The starting design was a 68-residue helical minibinder set against a bacterial HxlR-type helix-turn-helix domain protein. Its second helix supplied most of the interface, while its first rested against a target loop. All structures and outcomes described here were computed, and none was measured.

Target sequence: MSASESDYGDATLCPVAHSTGLVGDRWSILIVRELLMGQSRFQDLQAQTGASSQMLAARLKRLEANGVVERRAYSQRPPRYEYQLTTKGRGLMPVILALRTWGEQWCKPVAGGPATQMFHRTCGTELELSGRCPACMVLVDWPDMRGQPSEAWAEERRRRAADFAEQRKA

Starting binder sequence: SSEIKEAVEKLLMKAAAIREFLEKAKKKKSDNSGIVKIIDELITIVEELEFYLSDELDDIDEEEEEEQ

Along the binder's second helix, D40 and T44 met target K61, E47 paired with target R71, and E48 lay against target S53 and Q54. Next came F51, on target F42 and Y83, and then D58, D59 and D61, which faced target arginines. From the first helix, E9, L12 and M13 touched target P78. This design served as the current lead until a mutant outranked it.

Once D40W was introduced, the binder was predicted to bind far more loosely. The aspartate had formed a salt bridge with target K61, whereas the mutant could not be placed with confidence. Tryptophan is uncharged and much bulkier, and either property may have been responsible.

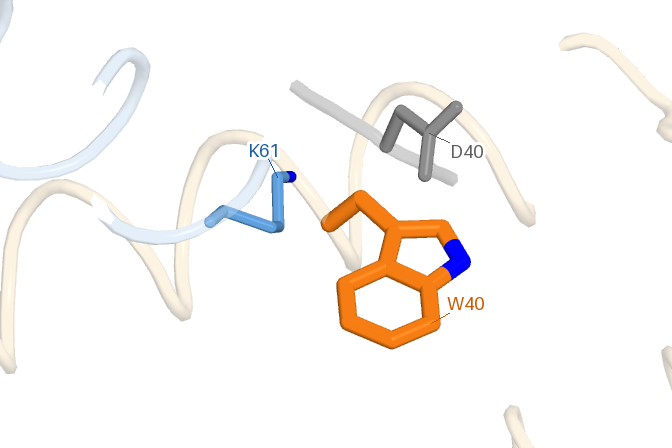
D40W near target K61, with the mutant laid onto the earlier pose; close-ups show the old side chain in gray, the new in orange and target residues in blue. These views use one predicted model apiece and draw its polar contacts as dashes; the description keeps to bonds found in a majority of the models.

Compared with the current lead, the binder carrying F51H showed essentially no change in predicted affinity. Histidine kept the packing against target F42 and Y83 and added a hydrogen bond to the tyrosine. A flat ring, even a polar one, apparently sufficed, but phenylalanine was retained.

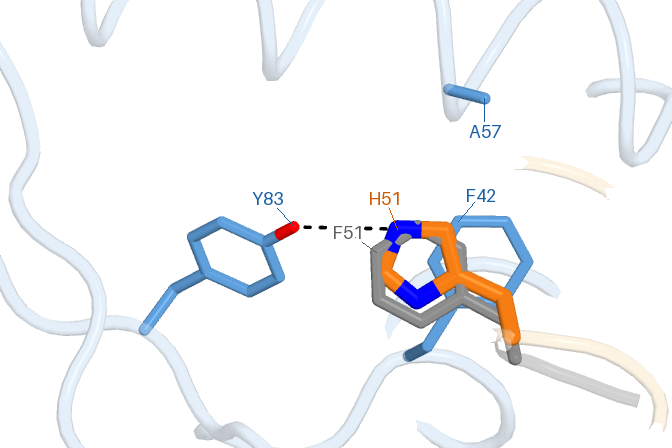
F51H with target F42, A57 and Y83.

The predicted affinity conferred by E9K, L12F and D40Y fell far below that of the current lead. Two contacts with target P78 and the salt bridge to target K61 were altered at once, and no reliable pose emerged. A large aromatic at position 40 again accompanied a steep loss, though its share could not be separated.

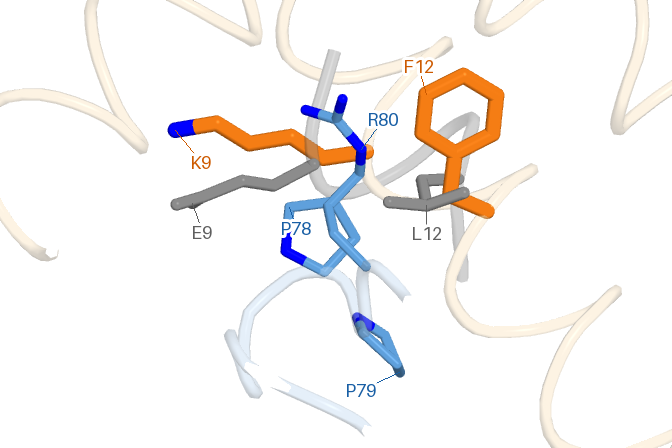
L12F and E9K with target P78, P79 and R80.

With E9V, E48F and F51E in place, modelled binding was much looser, and the binder's position became uncertain. Of the three mutations, F51E offered the clearest chemical explanation, since it put a charge where a ring had lain against two target aromatics. The other two may also have contributed.

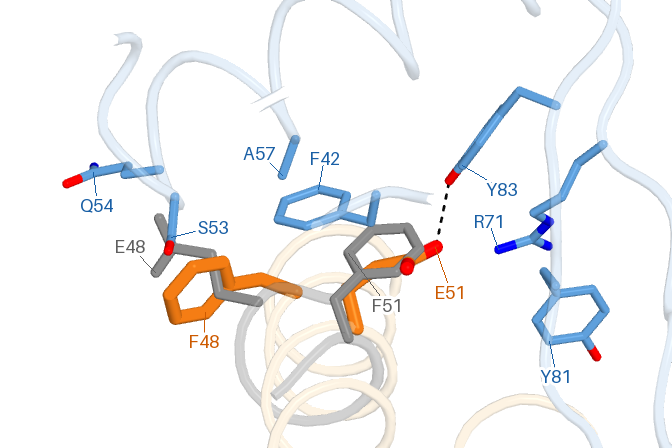
F51E and E48F with target F42, S53, Q54, A57, R71, Y81 and Y83.

The mutant combining M13E, E48L and L57D showed a large loss of predicted affinity. The original residues had touched target P78, S53 and Q54, and R80, respectively. Aspartate might seem a natural partner for that arginine, but no dependable pose supported such a pairing or singled out a cause.

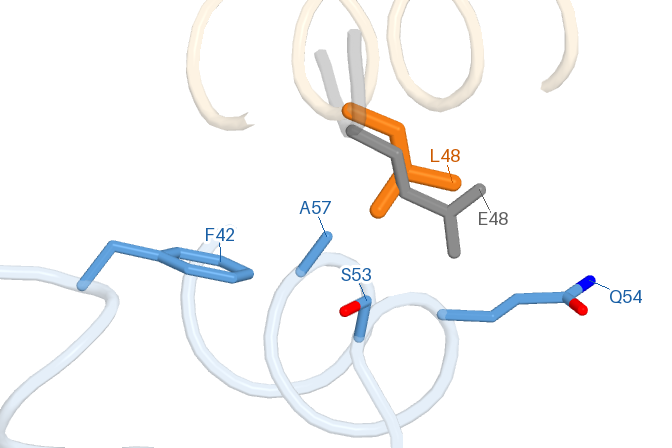
E48L with target F42, S53, Q54 and A57.

The computed affinity of the D58A mutant trailed the current lead's by a wide margin. D58 had formed salt bridges with target R41 and R80, and had both packed against and hydrogen-bonded to target Y74. A methyl group can make none of those polar bonds, which probably explains why the mutant found no well-defined pose.

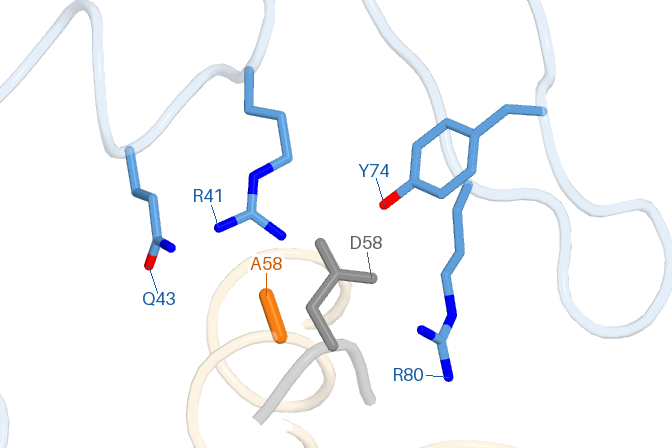
D58A with target R41, Q43, Y74 and R80.

When D58Y was made instead, the binder was again expected to bind more loosely, though the drop was less severe. Its pose was also uncertain. Tyrosine offers packing surface and a hydroxyl but no negative charge, so both mutants pointed to a need for a carboxylate between the two target arginines.

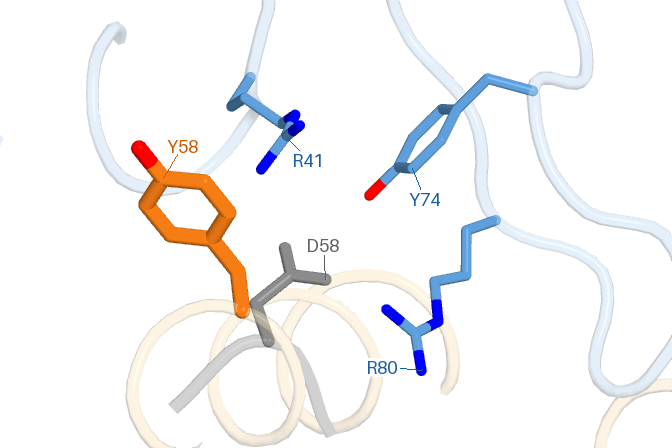
D58Y with target R41, Y74 and R80.

Relative to the current lead, the binder carrying L12M, E47S and E48Q lost predicted affinity. The mutations altered a contact with target P78, removed the charge that paired with target R71, and neutralized the residue beside target Q54. Without a trustworthy pose, their effects could not be told apart.

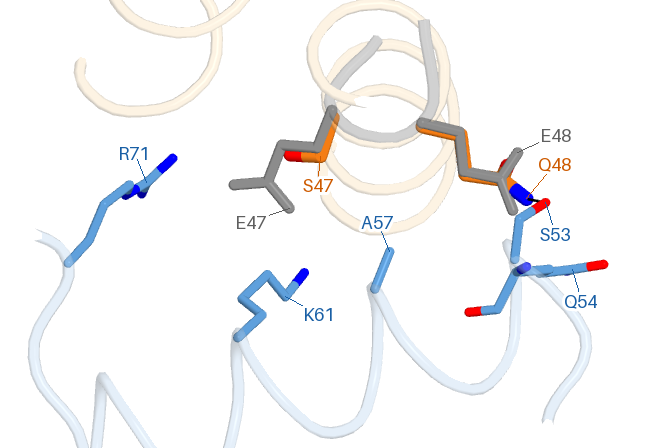
E48Q and E47S with target S53, Q54, A57, K61 and R71.

The affinity predicted for E48D lay far below that of the current lead, and the mutant could not be placed reliably. Glutamate had packed on target S53 and Q54 and hydrogen-bonded to the Q54 backbone. Aspartate keeps the charge but has less nonpolar surface and favors helices less, so charge alone was evidently not what this position needed.

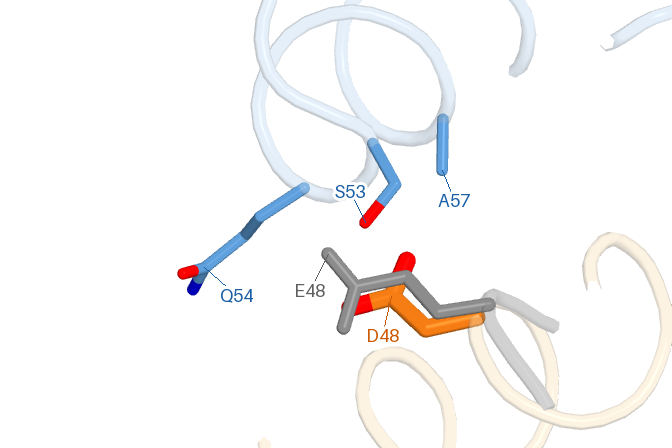
E48D with target S53, Q54 and A57.

Once L12K was introduced, predicted binding became far looser, with no settled pose. Leucine had packed on target P78, whose nonpolar ring suits a hydrophobic partner. Lysine probably served that contact poorly while bringing positive charge toward an arginine-rich part of the target.

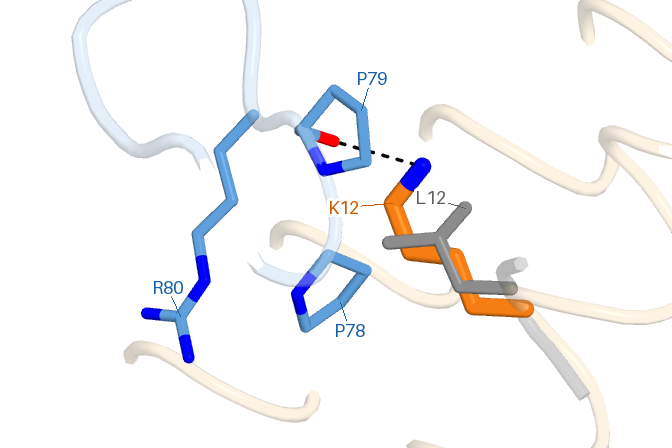
L12K with target P78, P79 and R80.

Compared with the current lead, the binder carrying E48V gained predicted affinity. Valine gave up the hydrogen bond to the target Q54 backbone but still packed on target S53, and binder D55 gained a hydrogen bond to target Q43. A compact nonpolar group may have seated the helix better than either acid had. This mutant became the current lead.

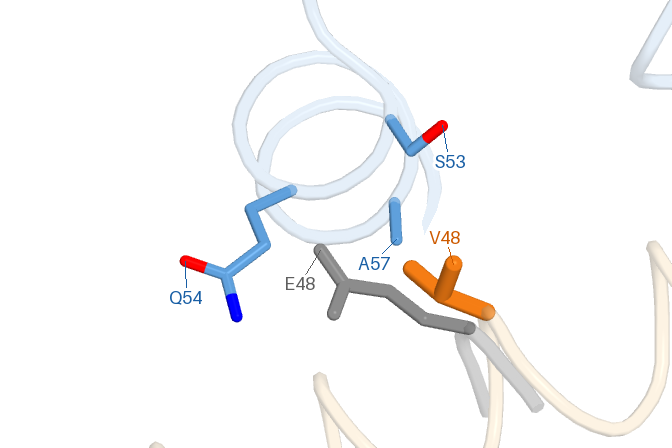
E48V with target S53, Q54 and A57.

The predicted affinity conferred by T44I exceeded that of the current lead. Threonine had hydrogen-bonded to target K61, whereas isoleucine packed against target Q54, A57, A58 and K61. The two alanines and the lysine's hydrocarbon stem offer a nonpolar surface, and covering it was the likely benefit. Binder E23 also gained a salt bridge to that lysine. T44I was carried forward.

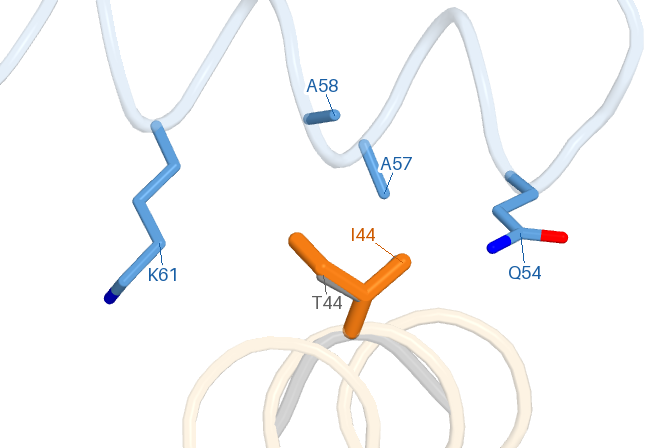
T44I with target Q54, A57, A58 and K61.

With M13E, D31K and E47I added, the binder was predicted to bind more tightly. E13 still touched target P78, and loop position 31 made no lasting contact before or after. Position 47 exchanged salt bridges with target K61 and R71 for packing on target A57, while binder D55 lost a salt bridge to target R168. Extending the hydrophobic face beside I44 was a plausible source of the gain, although no mutant isolated it. All three mutations entered the current lead.

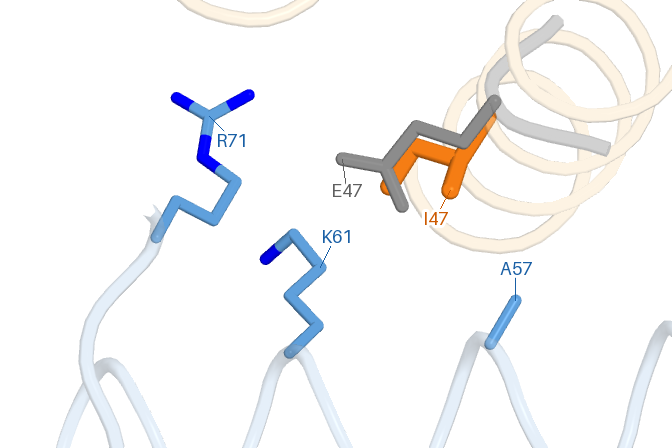
E47I with target A57, K61 and R71.

Against this new lead, the binder carrying V48F, D55N and D59K showed a loss of predicted affinity. Phenylalanine reached target F42 and A57 in addition to S53 and Q54, and N55 still packed on target Q43. K59, however, replaced a salt bridge to target R168 with two neighboring positive charges. Repulsion, or crowding by the ring, may have outweighed the extra packing.

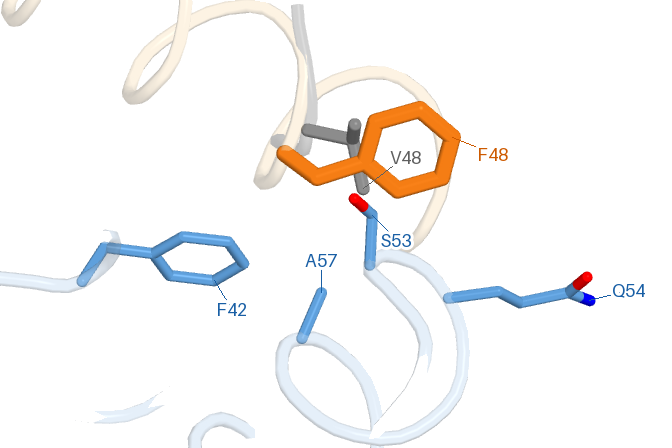
V48F with target F42, S53, Q54 and A57.

The computed affinity conferred by K26E, F51L and D61S trailed that of the current lead. E26 turned a like-charge encounter with target K61 into a salt bridge, but binder E23 lost its own bridge to that lysine. L51 kept target F42 but lost Y83, and S61 gave up the salt bridge to target R80. Binder I44 also lost some packing. These losses apparently outweighed new contacts made by binder A16 and R19.

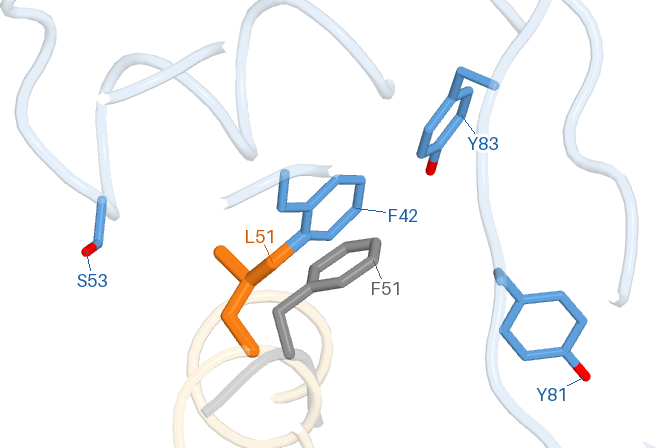
F51L with target F42, S53, Y81 and Y83.

Once I45K was introduced, the binder was expected to bind about as before. Both side chains only grazed target Q54, and new packing between binder I47 and target K61 brought no evident benefit. Position 45 seemed too peripheral to matter much, and the mutation was not kept.

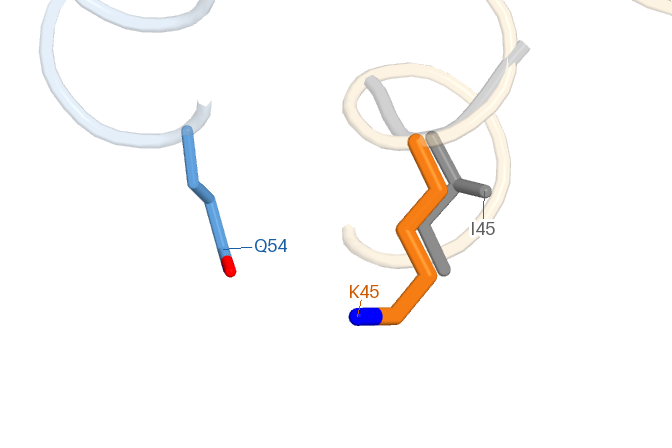
I45K with target Q54.

Relative to the current lead, the mutant with E56L, L57S and D61L showed a large loss of predicted affinity. Position 56 stayed clear of the target. S57 traded packing on target R80 for a hydrogen bond, and L61 lost the salt bridge to the same arginine. Binder I44 and V48 also shed contacts. Polar bonds gained by binder D40 and D55 did not compensate, suggesting that the grip on target R80 mattered more.

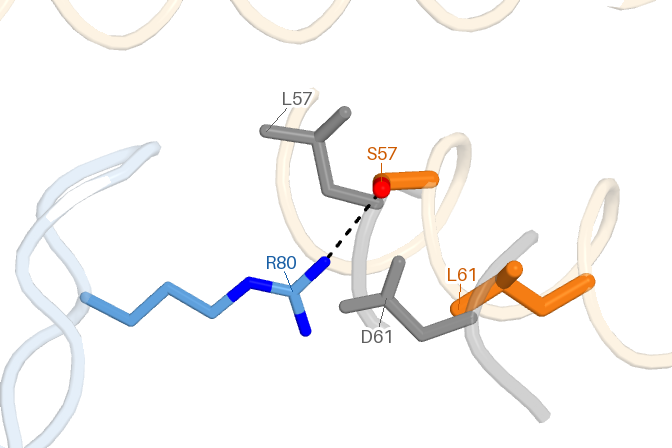
L57S and D61L with target R80.

The affinity predicted for D55L roughly equaled that of the current lead. Leucine kept the packing on target Q43 and also reached target R168, while small gains and losses around target K61 and A57 appeared to cancel. Position 55 thus tolerated either an acid or a hydrophobe, and the lead was unchanged.

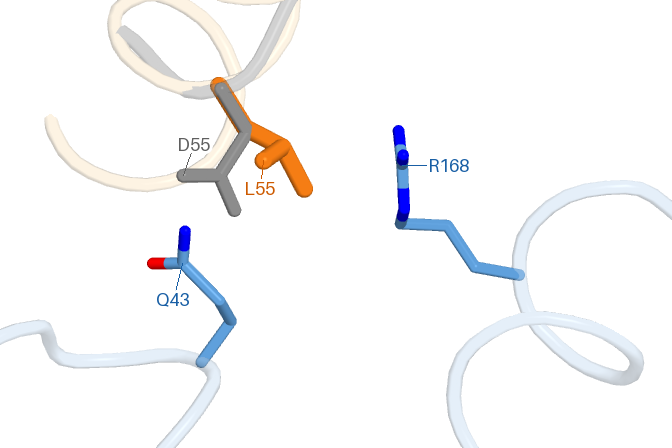
D55L with target Q43 and R168.

The best design overall carried M13E, D31K, T44I, E47I and E48V. It was predicted to bind far more tightly than the starting design, with a confidently modelled interface.

Final binder sequence: SSEIKEAVEKLLEKAAAIREFLEKAKKKKSKNSGIVKIIDELIIIVIVLEFYLSDELDDIDEEEEEEQ

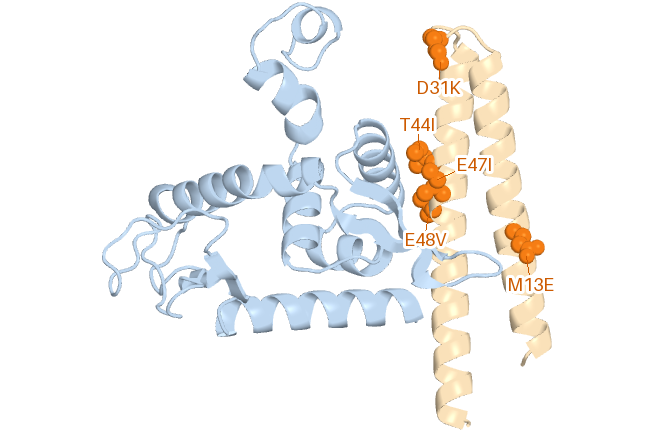
The final complex, with the target in pale blue, the binder in pale orange and side chains that differ from the start as orange spheres.

Taken together, the predictions favored a binder helix that was hydrophobic in the middle and acidic at its far end. Isoleucine at 44 and valine at 48 suited the target helix running from S53 to K61, as probably did isoleucine at 47. Position 51 did best with a flat ring against target F42 and Y83, and position 12 with leucine on target P78. Position 58 needed its aspartate for target R41, Y74 and R80. Less direct evidence supported keeping acids at 59 and 61 and leucine at 57, all facing target arginines, while positions 45 and 55 were tolerant. The predictions argued against large aromatics at 40, aspartate at 48, lysine at 12 or 59, and any loss of negative charge at 58.